# Designing a minibinder against a chalcone isomerase domain-containing protein

The target was a chalcone isomerase domain-containing protein from Pseudomonadota.

Target sequence: MRYFLFSILLFIGLSGQADDNQWVTLGQANIDWGYITPYQLKLQAPIGHHNLRDIRSGIQPVRFKITWLSPKTSQADVQSHFKALIESKLSSPESIQFNQAVITKLLDKLPATKRHDLWHVVFSPDQGTLFIIEEQVVHTMIGAEVNRALYQAWLYQHPVTTAKLLKRLNQHQ

Starting binder sequence: MNPNGPFTPADRAEFREFLRERLGDIPDDELEESIALAERGVADPDDEVMLALMLGLDKPEQVDALLEYLRELRAARRAQ

A model of the two together, with the target as the first chain:
């Protein structure tokens, strides 16, 4: 399911200076796992810096914009989703165990959500991954392995068909 | 191919040869699934960029080239 929301809010007493005007949307996907609550994910890059090879390799800043689509998603469900995302891209059970403290610290900062809640998640090669909710940084995740895992989980959201095609394209390098 | 430059006719020809090498023996059921996937990507520029990223492609235009190749392969098999 594809979901697209434009909201323009103009406030006189509010300086909404924080700005998105340095980021351009390169693409979007609806994240829909049949057992978890869906959201829309937009991939964004700084203006003028949207070479796909550089984005894939993680050498430049990238922002994911999450628009929550379900009416209500419990904190436990949000935590379970992010835990699964990160752990799915860690290289081994030992790596999963080694990174539990870093993962738990992130999960403890993530709130329940409702429809139209908006998160920004900024991946910076030099600064870690910033989680921004209600225009505030609620957490900065530090750790090259866990940051790469989350980045790859979102970048490589593979329905079964996409994974099969990708495997064929890569199999005889 | 220059990742910051245009997708040239020479790039397209080179990519088509790559596709023939990797997908020429794809089973018919996977061929149909891959065509449907590429068609969804081409239908919406945002989906095209995301599919290109997920397939390890450097240019969104390669999704168009992929779809063209897959449709030609299907047509060739149906003519046999």
């Amino acid at each position: 399911m594809r979901y697209f929301l434009f909201s323009i809010l103009l406030f006189i007493g509010l300086s909404g200076q924080a700005d998105d005007n340095q980021w351009v949307t390169l693409g979007q996907a609806n994240i829909d796992w049949g057992y978890i609550t869906p959201y829309q994910l937009k991939l964004q890059a700084p203006i003028g810096h949207h070479n796909l090879r550089d984005i894939r390799s993680g050498i430049q800043p990238v922002r994911f914009k999450i628009t929550w689509l379900s009416p209500k998603t419990s904190q436990a469900d949000v935590q379970s989703h992010f835990k699964a995302l990160i752990e799915s891209k860690l290289s081994s059970p030992e790596s999963i165990q080694f990174n539990q403290a870093v993962i738990t610290k992130l999960l403890d900062k993530l709130p329940a959500t409702k429809r139209h809640d908006l998160w920004h998640v900024v991946f910076s090669p030099d600064q870690g991954t910033l989680f921004i909710i209600e225009e505030q940084v609620v957490h900065t995740m530090i750790g090259a392995e866990v940051n790469r895992a989350l980045y790859q989980a979102w970048l490589y959201q593979h329905p079964v068909t996409t994974a099969k095609l990708l495997k064929r394209l890569n199999q005889h390098q | 191919m220059n990742p910051n430059g245009p997708f040239t006719p020479a790039d397209r020809a080179e990519f088509r040869e790559f596709l023939r090498e990797r997908l020429g023996d794809i089973p018919d059921d996977e061929l149909e699934e891959s065509i449907a996937l590429a068609e969804r990507g081409v239908a919406d520029p945002d989906d095209e960029v995301m599919l290109a990223l997920m397939l390890g492609l450097d240019k969104p235009e390669q999704v168009d080239a992929l779809l063209e190749y897959l449709r030609e392969l299907r047509a060739a098999r149906r003519a046999q």

All structures and outcomes described here were predicted by a structural model and, however plausible, have not been checked by experiment.

## The binder's second and third helices and neighbouring loops

The starting binder served as the first template, the best design so far against which a candidate was judged. The first candidate carried the swap p.Ile26Val, at a loop residue that rested against the target's Arg168. By the score, it was level with the template and was not kept. Valine still reached Arg168, suggesting that isoleucine's extra carbon added little.

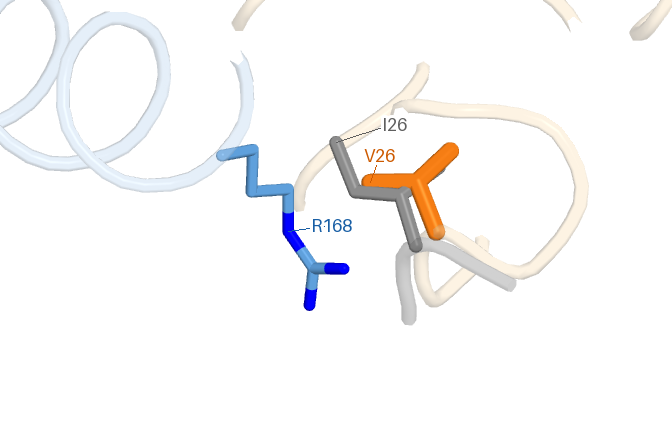
The p.Ile26Val swap, with the old side chain in gray, the new one in orange and the target's Arg168 in blue. Only one of the repeated predictions is pictured each time, with dashes for its possible hydrogen bonds; only those that persist from model to model count as bonds in the text.

In the binder's third helix, p.Val49Tyr replaced a valine that touched only the target's Leu26. This candidate was superior by the score and became the template. Tyrosine lay against the target's Leu26, Leu43 and Leu52 and hydrogen-bonded to the backbone of its His50, while the binder's Leu53 gained packing against the target's Arg56. The ring probably covered a hydrophobic patch that valine was too short to span, with the hydroxyl offering a polar anchor.

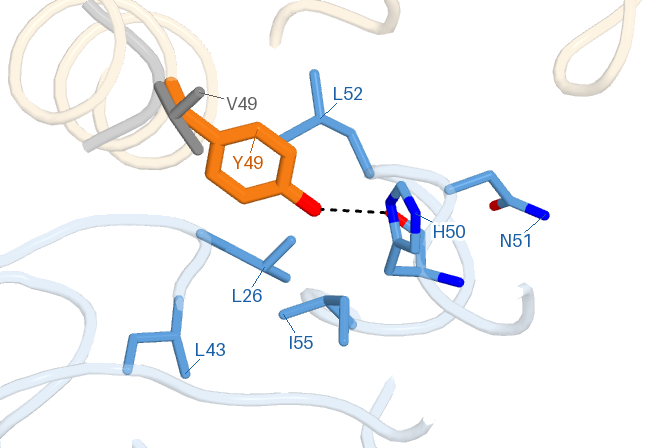
The p.Val49Tyr swap among the target's Leu26, Leu43, His50 and Leu52.

The swap p.Leu37Ile altered a second-helix residue that met the target's Thr161 and Thr162. The score hardly distinguished the candidate from the template, which was retained. Isoleucine kept only Thr162. Elsewhere, the binder's Arg22 lost a hydrogen bond to the target's Gln171 backbone, and the binder's Pro27 left the target's Arg168. These contacts appeared to be dispensable.

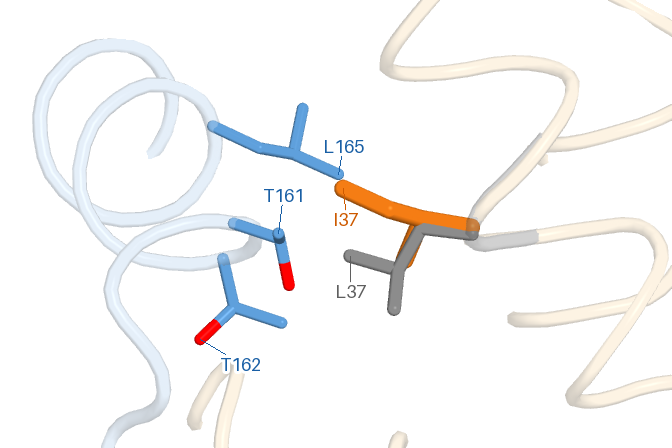
The p.Leu37Ile swap beside the target's Thr161, Thr162 and Leu165.

The next candidate carried p.Leu53Gly in the third helix. The leucine touched the target's Leu52, Ile55, Arg56 and Leu155 and shared a backbone hydrogen bond with Arg56. The result was far inferior by the score, and the binder could no longer be placed reliably on the target. Glycine probably emptied a central hydrophobic site, and its flexibility may also have destabilized the helix.

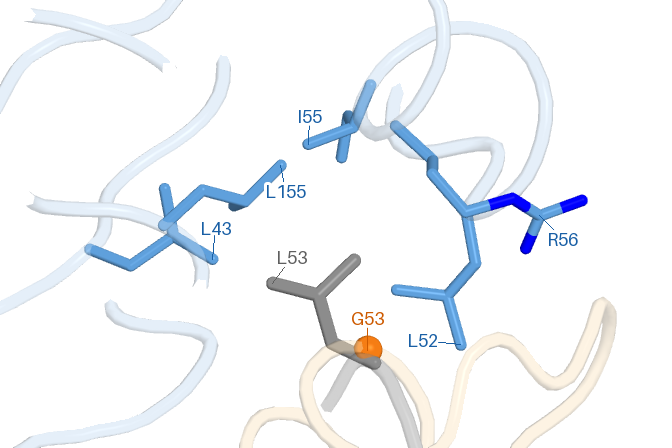
The p.Leu53Gly swap with the target's Leu52, Ile55, Arg56 and Leu155.

In the loop after that helix, p.Gly56Gln replaced a glycine that only grazed the target's Arg56. The candidate scored about the same as the template and was set aside. Glutamine reached the target's Leu166, and the binder's Glu21 gained a backbone hydrogen bond with the target's Gln173. There seemed to be room for a side chain here, but added contacts did not guarantee a better design.

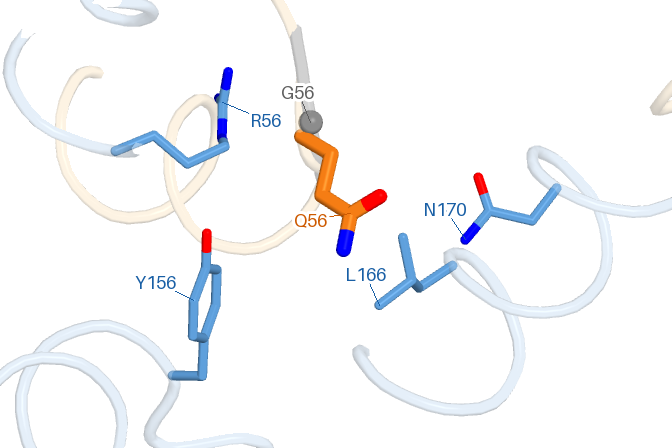
The p.Gly56Gln swap near the target's Arg56, Tyr156, Leu166 and Asn170.

Two third-helix swaps, p.Asp46Ala and p.Leu51Ala, came together. The aspartate lay against the target's Gly27, and the leucine brushed its Thr162. By the score, the pair proved far inferior. The binder's Ala46 still touched Gly27, while its Ala51 had no stable target partner. Farther away, the binder's Arg22 and Pro27 lost their packing against the target's Leu169 and Arg168, respectively, and the binder's Glu33 lost a salt bridge to the target's Lys164. Smaller side chains may have altered how the helices sat together, but neither swap could be blamed alone.

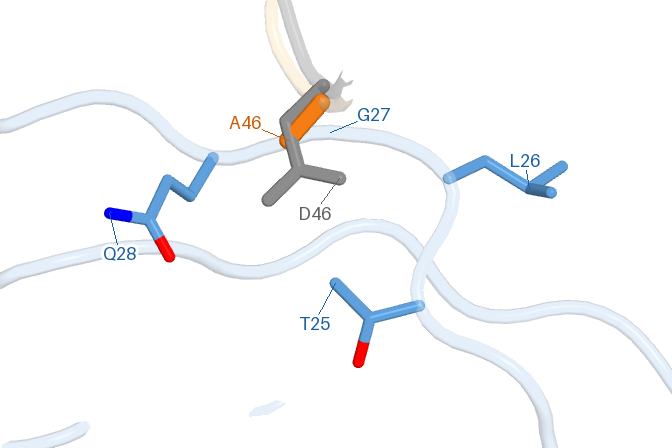
The p.Asp46Ala swap alongside the target's Thr25, Leu26, Gly27 and Gln28.

The loop swap p.Asp58Leu replaced an aspartate that leaned on the target's Arg53 and formed a salt bridge with it. This candidate was greatly inferior by the score, and no dependable arrangement of the complex emerged. Leucine, though similar in size, could not pair with a positive charge, so the acidic group probably helped hold this loop beside the target's arginines.

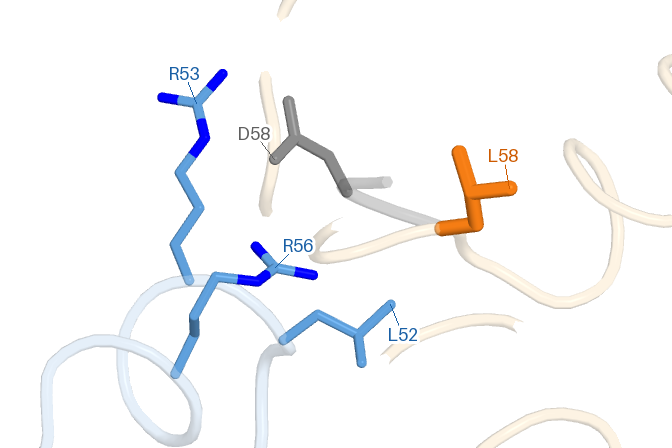
The p.Asp58Leu variant laid onto the template's pose, with the target's Leu52, Arg53 and Arg56.

## The target's C-terminal helix and tail

With p.Val49Tyr still the only swap in the template, p.Glu21Lys reversed the charge of a first-helix residue that touched the target's Gln173. The score was essentially unchanged, and the template stayed. Lysine made no lasting target contact, which suggested that this peripheral position contributed little.

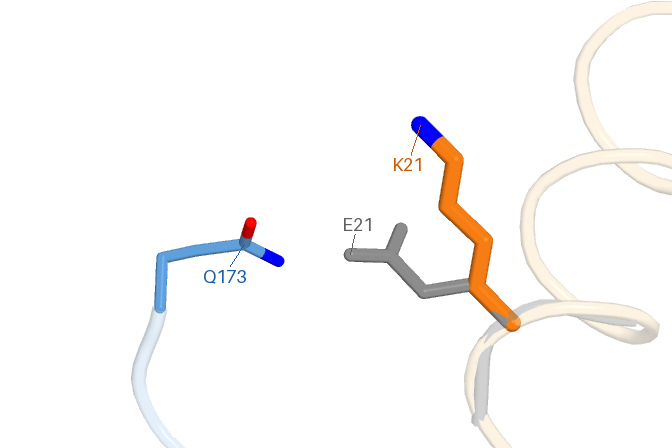
The p.Glu21Lys swap near the target's Gln173.

Another candidate combined p.Arg22Tyr in the first helix with p.Glu33Arg in the second. The original arginine touched the target's Leu169 and Gln171 and hydrogen-bonded to their backbones, while the glutamate formed a salt bridge with the target's Lys164. The combination was far inferior by the score. Tyrosine met the target's His172 instead, the new arginine put a positive charge close to Lys164, and the binder's Pro27 and Ser34 parted from the target's Arg168 and Leu165, respectively. Lost hydrogen bonds and charge repulsion were both plausible causes, but their shares could not be separated.

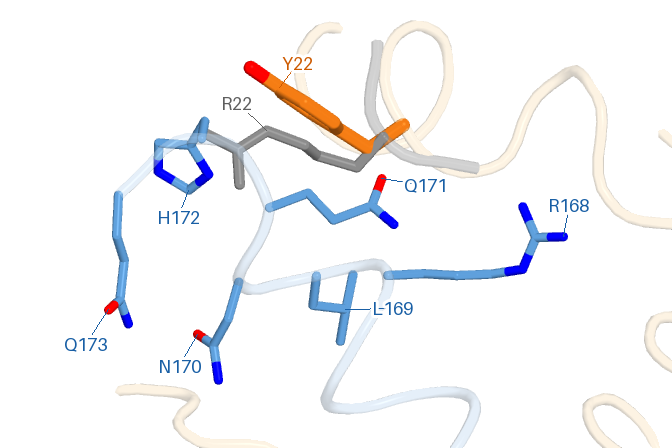
The p.Arg22Tyr swap with the target's Leu169, Gln171 and His172.

The swap p.Arg22Leu replaced the same hydrogen-bonding arginine and was paired with p.Pro27Gln, at a loop proline resting on the target's Arg168. The score placed this candidate as inferior to the template. Leucine touched the target's His172 and shared a backbone hydrogen bond with its Arg168, whereas glutamine found no steady partner. The binder's Phe18 and Leu23 both left the target's Leu169, and the binder's Glu33 lost its salt bridge. Arg22 may have helped seat the first helix, although it was never changed alone.

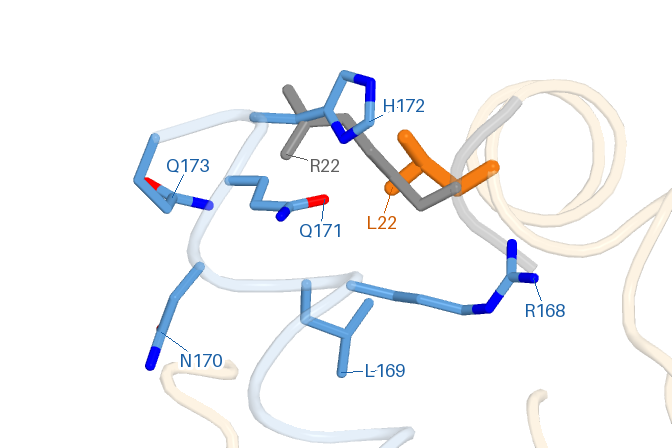
The p.Arg22Leu swap with the target's Arg168, Leu169, Gln171 and His172.

## The target's leucine patch and adjoining strand

The swap p.Tyr49Ile replaced the tyrosine that spanned the target's Leu26, Leu43 and Leu52 and bonded to its His50 backbone. The candidate was inferior by the score. Like the original valine, isoleucine reached only Leu26. The binder's Asp46 also left the target's Gly27, and the binder's Leu53 lost packing against the target's Arg56 and Leu155. Hydrophobicity alone seemed insufficient without tyrosine's reach or hydrogen bond.

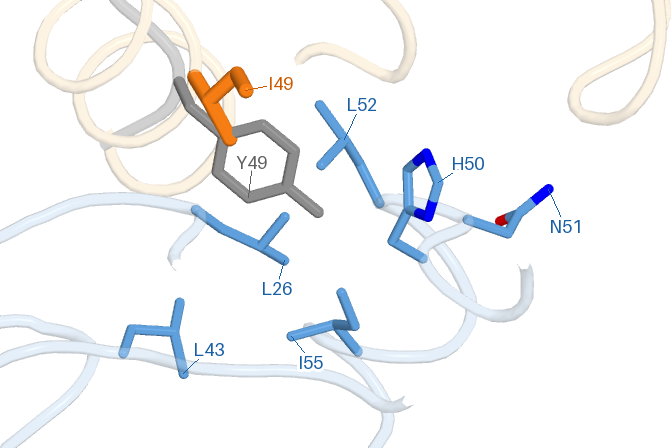
The p.Tyr49Ile swap among the target's Leu26, Leu43, His50 and Leu52.

Next, p.Tyr49Leu changed that same tyrosine on the leucine patch, while p.Leu37Trp replaced the leucine facing the target's Thr161 and Thr162. Together they were far inferior by the score, and the binder's position became too uncertain for contacts to be assigned. Leucine may have fallen short as isoleucine had, and tryptophan may have crowded the threonines, but neither effect was isolated.

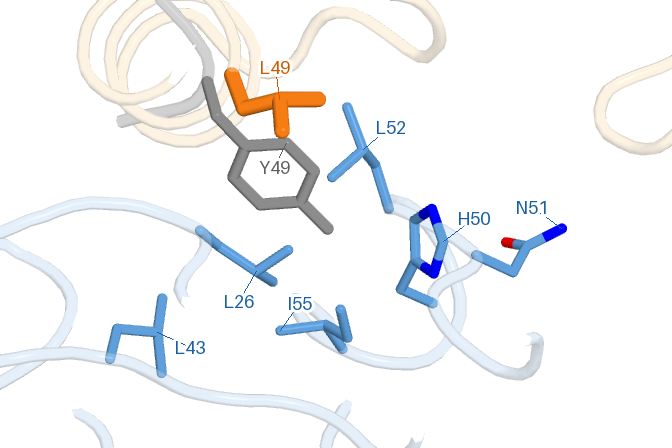
The p.Tyr49Leu swap with the target's Leu26, Leu43, His50 and Leu52.

In the third helix, p.Ala52Gln replaced an alanine that shared a backbone hydrogen bond with the target's Arg56. By the score, the candidate was greatly inferior. No trustworthy complex was predicted, so there were no new contacts to explain the result. One possibility was that the helix lay too close to the target to admit a longer side chain.

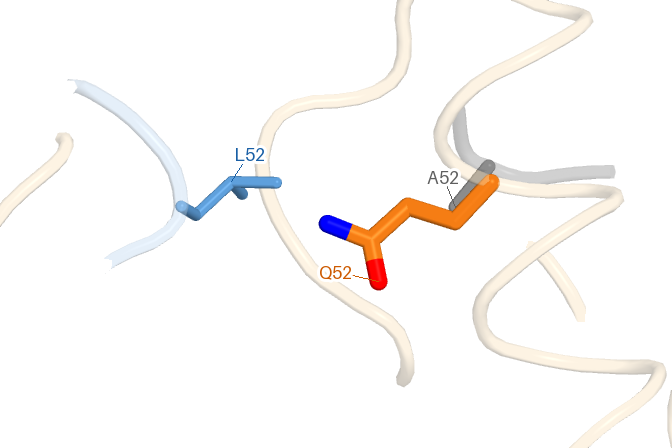
The binder's p.Ala52Gln swap beside the target's Leu52.

Earlier in that helix, p.Asp46Tyr replaced the aspartate that touched Gly27 in a target strand. This candidate emerged superior by the score and became the template, carrying both new tyrosines. The binder's Tyr46 stretched along the target's Thr25, Leu26, Gly27 and Gln28, and its backbone hydrogen-bonded to that of Gln28. Having no side chain, Gly27 probably left a flat surface that a ring could cover more fully than aspartate or alanine.

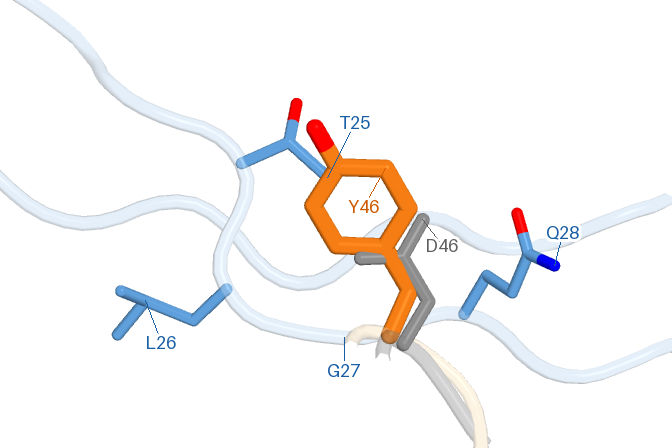
The p.Asp46Tyr swap alongside the target's Thr25, Leu26, Gly27 and Gln28.

## Around the target's Leu165 and Arg56

The swaps p.Ser34Phe and p.Leu57Phe were made together. The second-helix serine touched the target's Leu165, and the loop leucine shared a backbone hydrogen bond with the target's Arg56. The candidate was superior by the score, and both swaps were kept.

The binder's Phe34 nestled among the target's Thr161, Lys164, Leu165 and Arg168, while the binder's Phe57 retained the hydrogen bond and reached the target's Leu169. The binder's Met54 also met the target's Tyr156, although the target's Arg168 lost its salt bridge with the binder's Asp25 and its contact with the binder's Pro27. Broader nonpolar coverage of the target helix, including the hydrocarbon stems of lysine and arginine, probably outweighed those losses. Neither phenylalanine could be credited alone.

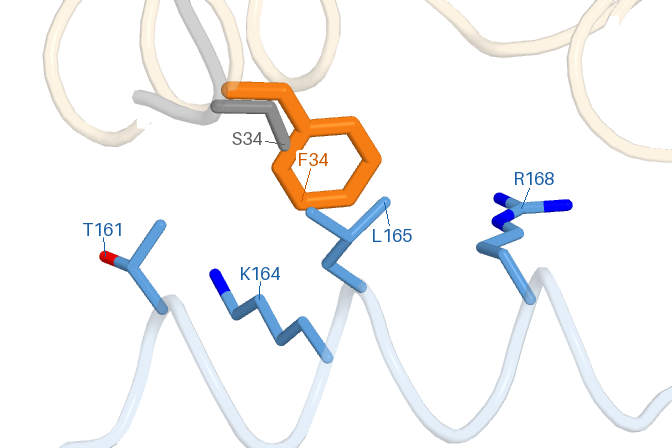
The p.Ser34Phe swap among the target's Thr161, Lys164, Leu165 and Arg168.

## The interface as a whole

The best design carried p.Ser34Phe, p.Asp46Tyr, p.Val49Tyr and p.Leu57Phe. It was far superior to the starting binder by the score, and its interface was predicted with confidence.

Final binder sequence: MNPNGPFTPADRAEFREFLRERLGDIPDDELEEFIALAERGVADPYDEYMLALMLGFDKPEQVDALLEYLRELRAARRAQ

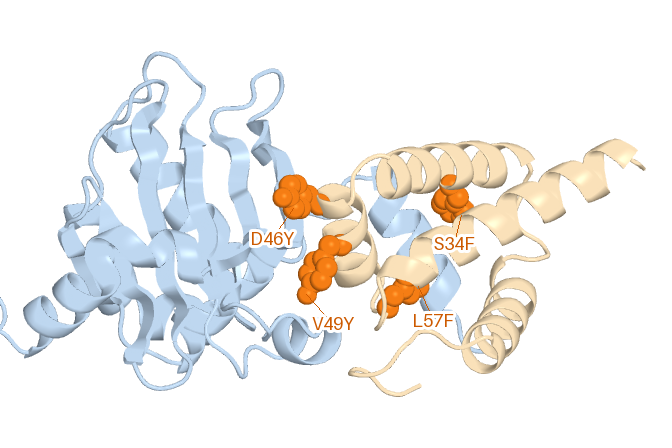
The final complex, with the target in pale blue, the binder in pale orange and the side chains that differ from the start as orange spheres.

The predictions favored an interface built around the binder's third helix: tyrosine at 46 along the target's strand, tyrosine at 49 across its leucine patch, a small residue at 52, and leucine at 53 against the target's Leu52, Ile55 and Leu155. They also favored phenylalanines at binder positions 34 and 57, tested only as a pair, against the target's C-terminal helix. Around this core, they favored keeping the binder's Asp58 opposite the target's Arg53 and Arg56. Less directly, they supported the binder's Glu33 opposite the target's Lys164, and the binder's Arg22 as a hydrogen-bond donor to the target's backbone.

The single swaps at binder positions 21, 26, 37 and 56 made little difference. The changes to avoid, according to the predictions, were stripping the side chain from position 53, lengthening position 52 to glutamine, trading Tyr49 for a smaller aliphatic residue, and giving up the acidic partners of the target's Arg53 and, probably, Lys164.